Designing a minibinder against a response regulatory domain

A phenylalanine surrounded by acidic side chains was the most distinctive feature of this site on the target, a response regulatory domain-containing protein. The binder was a helical miniprotein of 65 residues. All structures and outcomes described here came from computation, and no affinity was measured.

Target sequence: MYKQIYLVDDENLVNTINTIHFRQLGLEDKVRSFTNPELALDDLRFREDTSQRTLILLDVNMPEMTGFEFLEFMELEEFGTNNEVLLVTSSDSQEDMETARQFAQYVKGFITKPLRIDHLEAYLQQASIPSRLVG

Starting binder sequence: MSFYKEVLNFRRGYIKSQEEKGKPFTKAEFRKALKEFLKEKLKEYGDDPEFKDEVKRIRELIKKL

Predicted structure:
């Protein structure tokens, strides 16, 4: 079970919609959202317990810092692999998928926008089988 | 300019420079170049209180490079 969920997307509406998705799944209390990826990186770095299993829904196409540049900072600053990234993008280009594989220590999924609740639920079931499926 | 923007601007320039030389990007060579760049930024910022937080972030990253 994820203990923390970070929504990182420069469009506030997208963060709002995804927060509603997590509410429908009973997980809203774990959600923090950021339109500024620099603030998300700082919060991830300076939080009290950096070892908690964390899901990061990360938009690829952000101004100033792309999702792949965000991942590069995670790598440069040696973030733990308890930080698991679901990349969310408007394009499923072959280049983006190949680039995502270079960050396989963090990236656990790649989903094309718009993020639908059934796609999110499927990912969470795969990622949290014992906690999600209880029994 | 924030710490993150400084690093990103350097990286983008480094990649362009390597492409002009016909060289591929390697993480090891980039980390070495970034470390030297950040050391020069420390000299540039000195004891200026405007950059106190940036100096702290730069020192922390250098330890990991």
């Amino acid at each position: 079970m994820y203990k923390q969920i970070y929504l990182v997307d420069d469009e506030n509406l997208v963060n709002t919609i995804n927060t509603i998705h997590f509410r429908q799944l009973g997980l809203e209390d774990k959600v923090r959202s950021f339109t500024n990826p620099e603030l998300a990186l700082d919060d991830l770095r300076f939080r009290e317990d950096t070892s908690q299993r964390t899901l990061i829904l990360l938009d690829v196409n952000m101004p100033e810092m792309t999702g792949f540049e965000f991942l590069e900072f995670m790598e440069l600053e040696e973030f733990g692999t308890n930080n698991e990234v679901l990349l969310v993008t408007s394009s499923d280009s072959q280049e983006d998928m190949e680039t995502a594989r270079q960050f396989a220590q963090y990236v656990k999924g790649f989903i094309t926008k718009p993020l639908r609740i059934d796609h999110l639920e499927a990912y969470l079931q795969q990622a949290s089988i014992p906690s999600r499926l209880v029994g | 300019m924030s710490f993150y923007k400084e690093v990103l601007n350097f990286r983008r320039g480094y990649i362009k420079s390597q492409e002009e030389k016909g060289k591929p990007f390697t993480k090891a060579e980039f980390r070495k170049a970034l470390k030297e760049f950040l050391k020069e930024k420390l000299k540039e910022y000195g004891d200026d209180p405007e950059f106190k937080d940036e100096v702290k972030r730069i020192r922390e990253l250098i330890k990991k490079l």

On the target, that phenylalanine, F73, formed a hydrophobic surface with L41, M65 and L76, bordered by E38, D42, E69, E72, E75, E77 and E78 and by the basic R45. The binder's first helix lay across M65 and F73, its second met E75 and L76, and its third ran past D42, R45 and E77. Each variant was made from the running best, initially the starting design, and compared with it.

1. R31V ranked far lower than the starting design. In the binder's second helix, R31 had packed against target L76, whereas valine made no lasting contact with the target. The short, branched side chain probably lacked the reach, and it also removed a positive charge from an acidic neighbourhood.

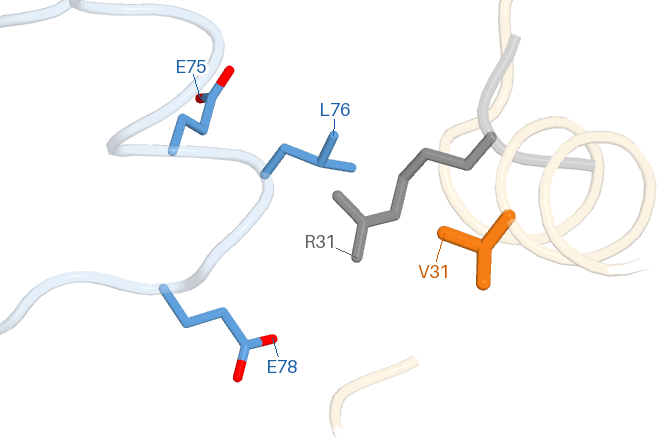
R31V near target E75, L76 and E78, with the old side chain in gray, the new one in orange and target residues in blue. Dashes in these pictures mark polar contacts in a single prediction; the discussion ignores those that don't recur across predictions.

2. Y4F was predicted to bind more weakly. Y4, in the binder's first helix, had lain against target E38, L41, D42, M65 and F73 and hydrogen-bonded to D42. Phenylalanine kept most of that packing but lost D42, and binder S2 and K5 let go of target E38. New contacts from the second helix to target L76 and E78 did not make up the difference. The hydroxyl probably helped fix the ring between the hydrophobic surface and its polar border.

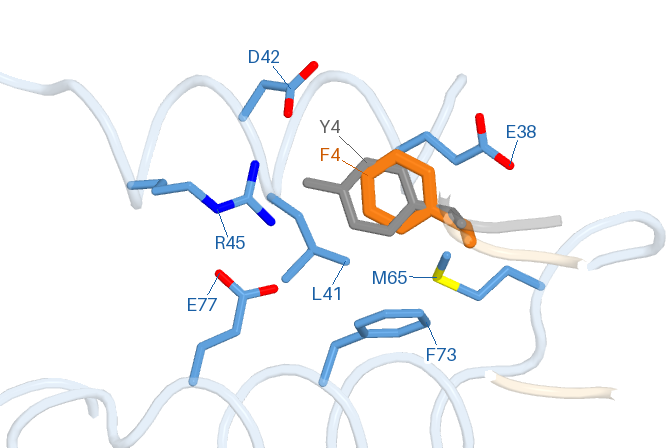
Y4F with target E38, L41, D42, R45, M65, F73 and E77.

3. Y4R underperformed in silico by a wide margin. Arginine still packed on target E38, L41, M65 and F73 and formed salt bridges with D42 and E77, although binder K5 lost target E38 and binder R31 lost target L76. Complementary charge was evidently not enough: a flexible, charged chain was probably a poor replacement for a flat ring on this partly hydrophobic surface.

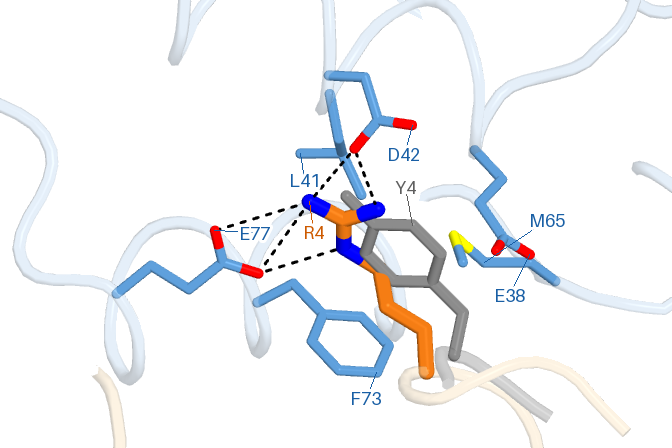
Y4R among target E38, L41, D42, M65, F73 and E77.

4. L65F ranked lower. The binder's last residue, L65, only grazed target L76, and phenylalanine did no more. Elsewhere, binder R31 traded its packing on target L76 for a salt bridge with E78, binder K64 lost its packing on target E78, and binder K5 reached target E64. The ring may have disturbed its neighbours without gaining a hold of its own.

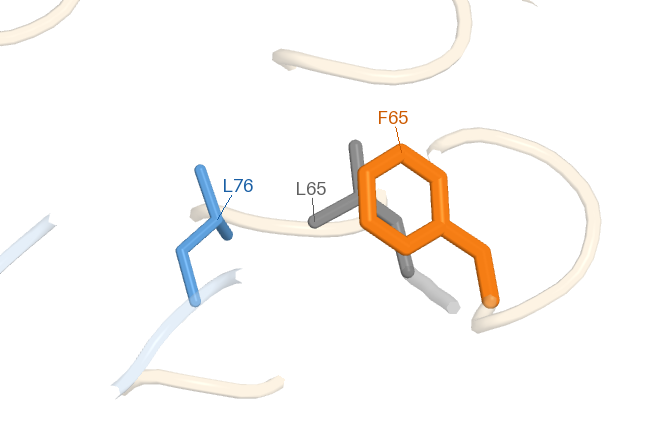
L65F beside target L76.

5. L65W was also predicted to be harmful. Tryptophan did pack against target L76, and binder L61 gained contact with target E77, but binder R31 came off L76 and binder K64 lost its packing on E77. Both aromatic substitutions therefore seemed to rearrange existing contacts at this end of the binder more than add to them.

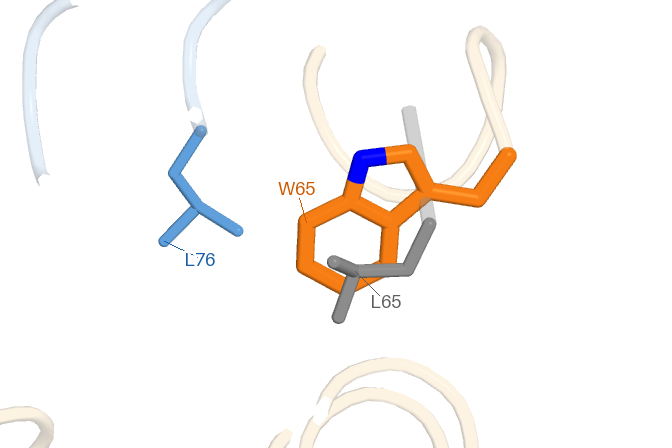
L65W beside target L76.

6. F3R was predicted to bind more weakly. F3, near the start of the binder's first helix, had only brushed target E77, while arginine formed salt bridges with both D42 and E77. Binder K64, however, lost its hydrogen bond to the E77 backbone. The new charge may have competed with other basic binder residues for these acids, or the ring may have supported the local packing.

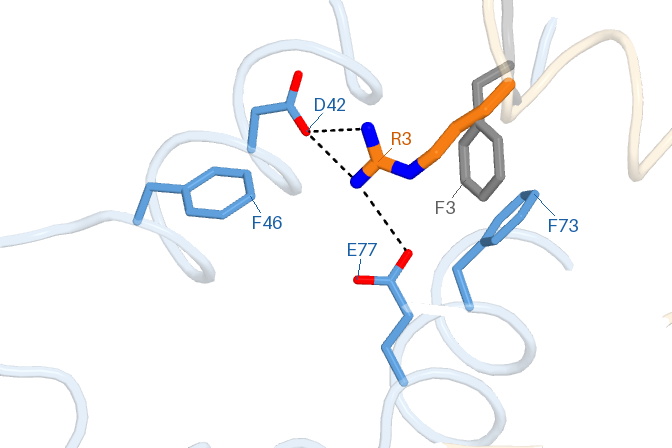
F3R with target D42, F46, F73 and E77.

7. K27H underperformed the running best in silico. K27, in the binder's second helix, had packed against target E75 and formed a salt bridge with it. Histidine scarcely reached E75, and binder R31 lost its packing on target L76. The ring may have fitted awkwardly here, but the contacts alone did not establish the cause.

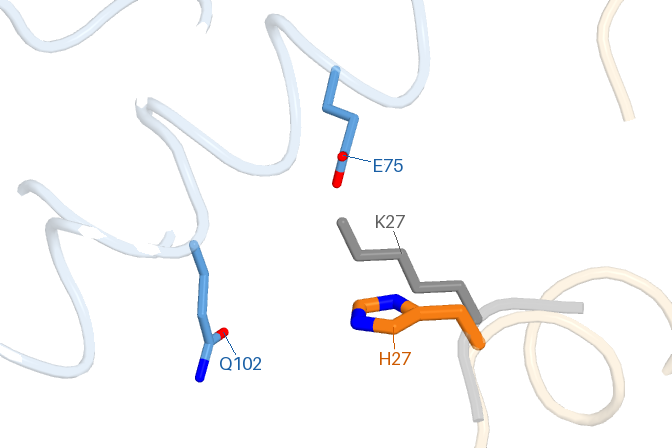
K27H near target E75 and Q102.

8. E60R was predicted to be harmless, ranking about level with the running best, and was not kept. In the binder's third helix, E60 had formed a salt bridge with target R45; arginine packed against R45 instead, bringing like charges together. Binder R31 also lost target L76, and binder K64 lost its hydrogen bond to the target E77 backbone. Tolerance of a full charge reversal suggested that the original ion pair contributed little.

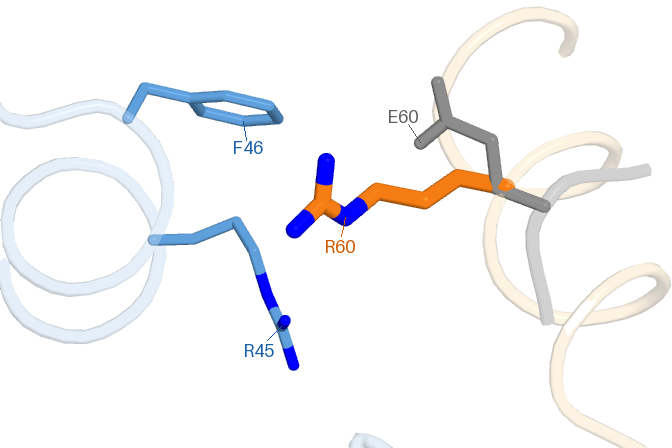
E60R near target R45 and F46.

9. L8V was predicted to bind more tightly and became the running best. L8, in the binder's first helix, had packed on target M65, E69 and F73. Valine kept the two hydrophobic partners and dropped the glutamate. A smaller side chain may have let the helix settle more comfortably on M65 and F73, without pressing a nonpolar group against an acid.

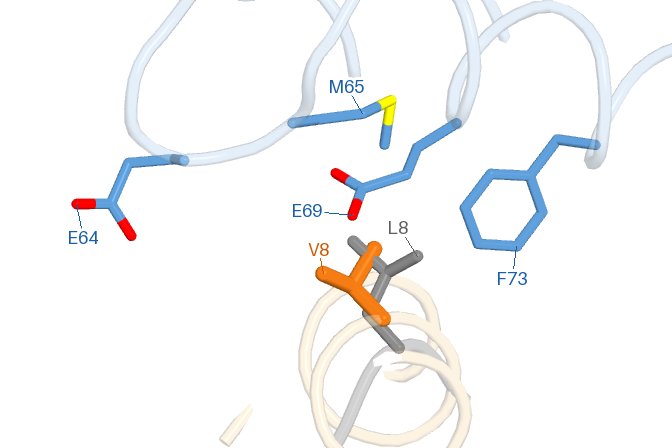
L8V with target E64, M65, E69 and F73.

10. R31L, made on the design carrying V8, ranked far lower. Leucine made only glancing contact with target L76, where arginine had packed. Binder V8 picked up target E69, and binder K64 lost its packing on target E77. With both valine and leucine faring so poorly, a hydrophobic neighbour clearly did not guarantee a place for a hydrophobic residue. Arginine's length, its charge or both probably mattered.

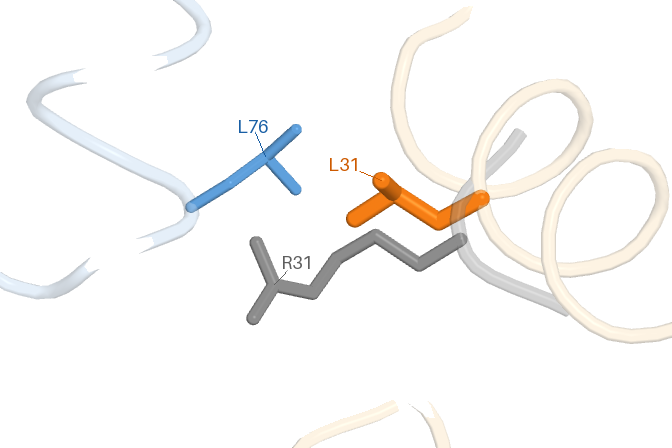
R31L beside target L76.

11. R57K outperformed the running best in silico and was carried forward together with L8V. In the binder's third helix, R57 had formed a salt bridge with target D42 while sitting close to the positive charge of target R45. Lysine kept the bridge without that close approach. In addition, binder F3 now packed on target F73, binder Y4 hydrogen-bonded to target R45, and binder L61 packed on target E77. The smaller charged group probably eased repulsion and left room for these neighbours to settle.

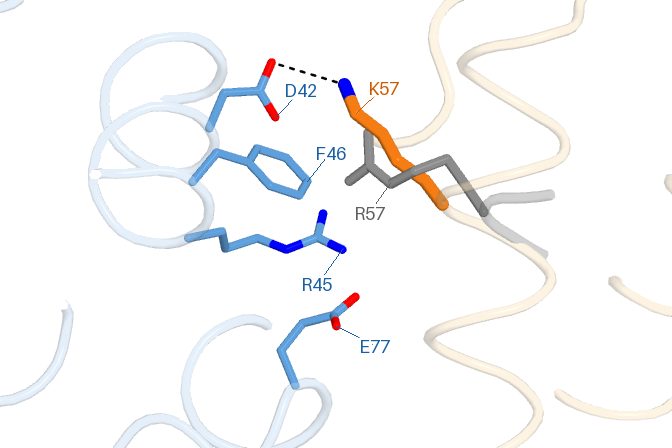
R57K with target D42, R45, F46 and E77.

12. V8Y was predicted to bind much more weakly. Tyrosine kept valine's partners, target M65 and F73, and added E64 and E69, but binder F3 lost its packing on F73. The bulky ring may have pushed the first helix out of its preferred position. Across valine, leucine and tyrosine, the ranking at position 8 fell as the side chain grew, even though the larger residues touched more of the target.

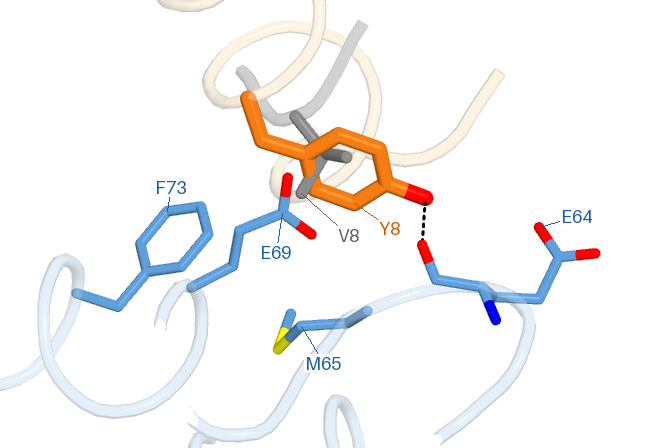
V8Y among target E64, M65, E69 and F73.

13. S2D left the ranking essentially unchanged and was not adopted. S2, just ahead of the binder's first helix, had hydrogen-bonded to target E38. Aspartate put a negative charge beside that acid instead, and binder E60 lost its salt bridge with target R45. Both interactions appeared dispensable, perhaps because they lay at the edge of the interface, where water can screen charges.

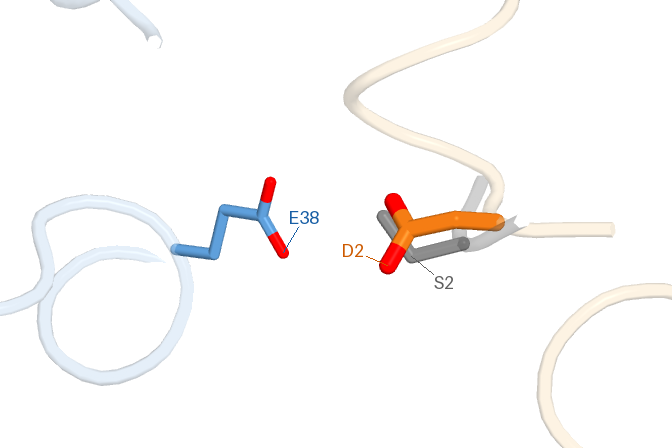
S2D beside target E38.

14. K57Y ranked lower. Tyrosine gave up lysine's salt bridge with target D42, packing instead on R45 and E77 and hydrogen-bonding to E77. Binder F3, K5 and E60 also lost their contacts with target F73, E38 and R45, respectively. The ring's new interactions apparently could not replace a positive charge directed at D42.

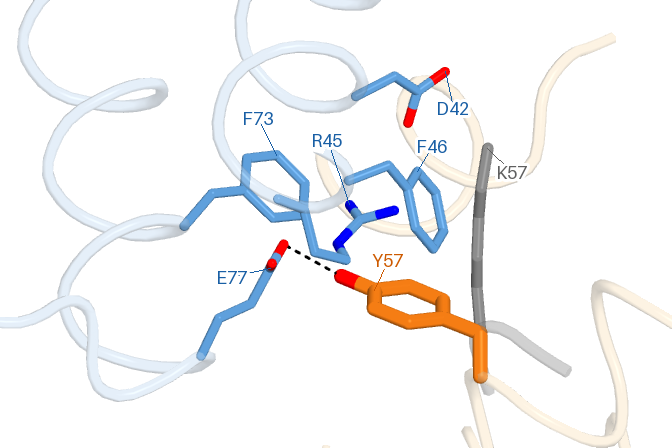
K57Y with target D42, R45, F46, F73 and E77.

15. R12K was predicted to be harmful. R12, in the binder's first helix, had formed a salt bridge with target E69, which lysine hardly reached. The third helix gained contacts with target F46 and R45, while binder F3, K5 and E60 lost theirs with target F73, E38 and R45. Since the charge was conserved, arginine's longer reach and broader hydrogen-bonding group were the likely advantage. The exchange that had helped at position 57 did not transfer here.

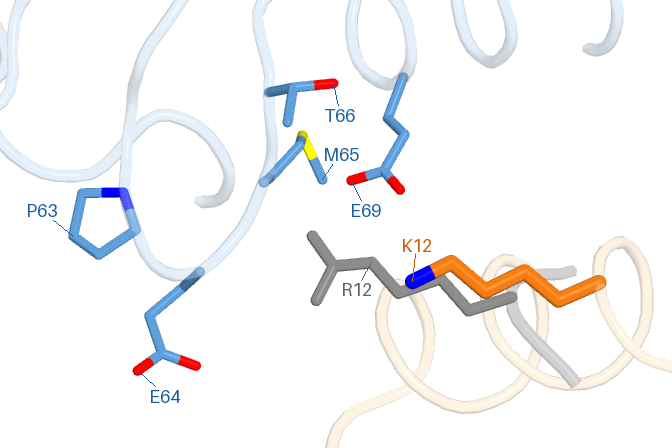
R12K near target P63, E64, M65, T66 and E69.

16. K57L fell far below the running best in silico. Leucine packed on target R45 but could not form the salt bridge with D42. Binder F3 lost target F73, and binder K5 and K64 lost their salt bridges with target E38 and E77. Both uncharged substitutions at position 57 had now ranked below lysine; leucine may have fared worse than tyrosine because it offered this polar patch no hydrogen bond either.

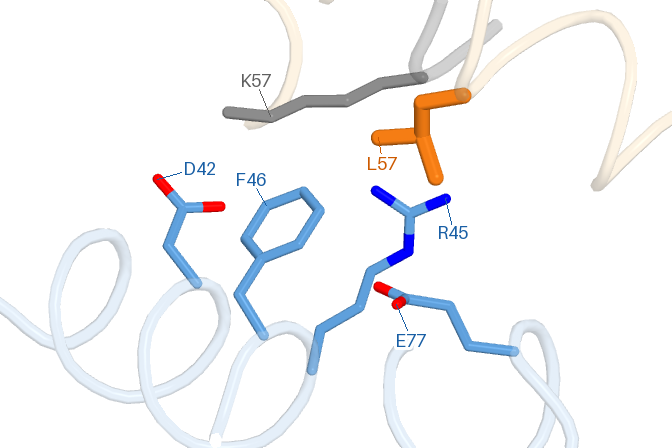
K57L with target D42, R45, F46 and E77.

17. F30N was predicted to bind more weakly. In the running best, F30 of the binder's second helix packed on target L76. Asparagine held no persistent contact with the target, and binder L61 lost its packing on target E77. A small polar residue probably left L76 less well covered, and may also have loosened the binder's own core.

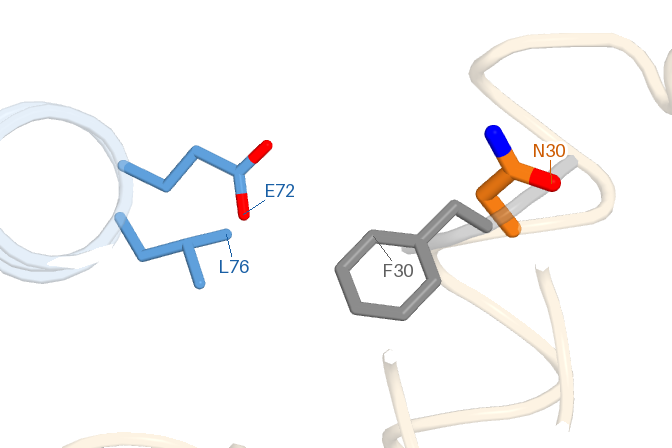
F30N near target E72 and L76.

18. K27N ranked about the same as the running best, which stayed in place. Asparagine lost both the packing and the salt bridge with target E75, and binder L61 again lost target E77. The bridge therefore seemed optional, and its loss alone was unlikely to explain the earlier K27H result, although the two were tested on different backgrounds.

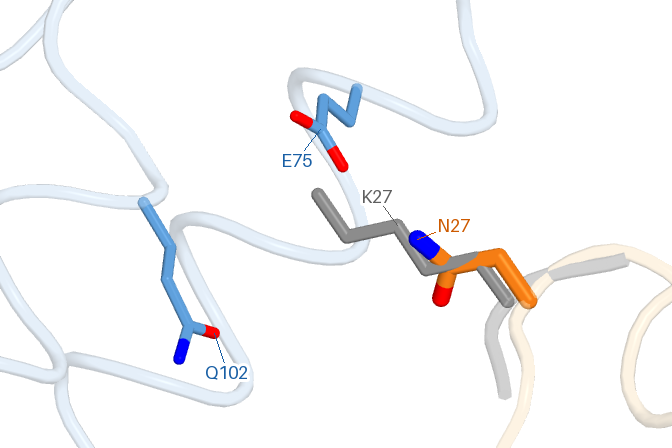
K27N near target E75 and Q102.

19. R11L was predicted to be harmless, with no clear gain, and was not carried forward. R11, in the binder's first helix, had both packed against target E72 and formed a salt bridge with it. Leucine preserved just the packing. That was apparently sufficient here, in contrast to neighbouring position 12, where even lysine had underperformed.

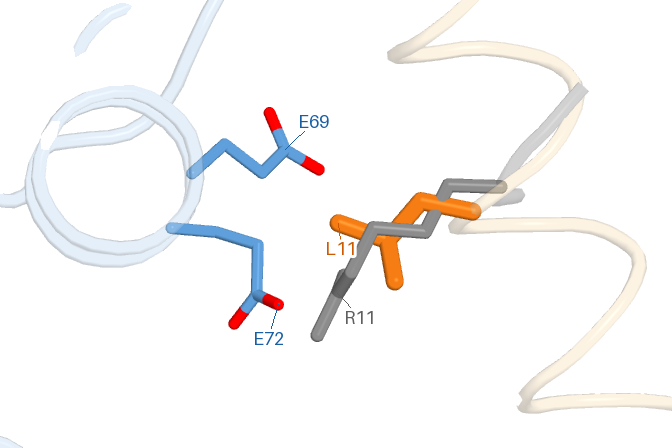
R11L near target E69 and E72.

The best design overall carried L8V+R57K. It ranked far higher than the starting design, and its interface was modelled with confidence.

Final binder sequence: MSFYKEVVNFRRGYIKSQEEKGKPFTKAEFRKALKEFLKEKLKEYGDDPEFKDEVKKIRELIKKL

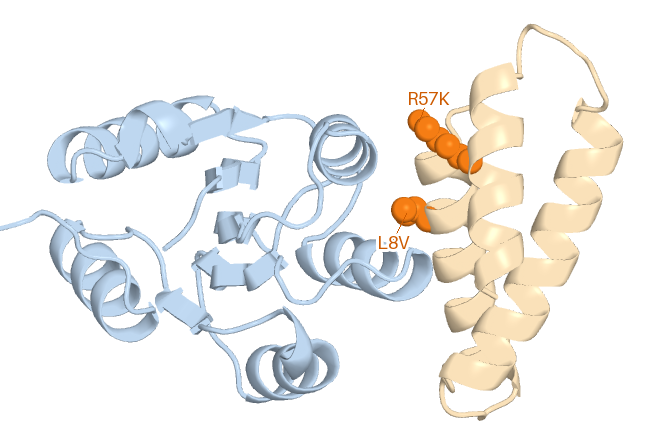
The final complex, with the target in pale blue, the binder in pale orange and the substituted side chains V8 and K57 as orange spheres.

The predictions favored a binder that fitted closely over the target's hydrophobic residues. Tyrosine at binder position 4 was preferred for covering target L41, M65 and F73 while hydrogen-bonding to D42 and R45. Position 8 favored a small hydrophobic side chain over target M65 and F73, and phenylalanines at positions 3 and 30, against target F73 and L76, outranked their polar replacements. Binder V7, L34 and L61 completed this packing but were not varied.

Around that surface, the predictions favored particular basic residues: arginine at binder position 12 to reach target E69, arginine at 31 alongside target L76, and lysine at 57 to pair with target D42 while staying clear of R45. The polar interactions of binder positions 2, 11, 27 and 60 could each be given up with little predicted effect, though histidine at 27 was disfavored. The substitutions to avoid were bulky rings at 8 or 65, shorter hydrophobic side chains at 31, uncharged residues at 57, and arginine in place of the aromatics at 3 or 4. Extra contacts and new salt bridges were, by themselves, unreliable guides to tighter predicted binding.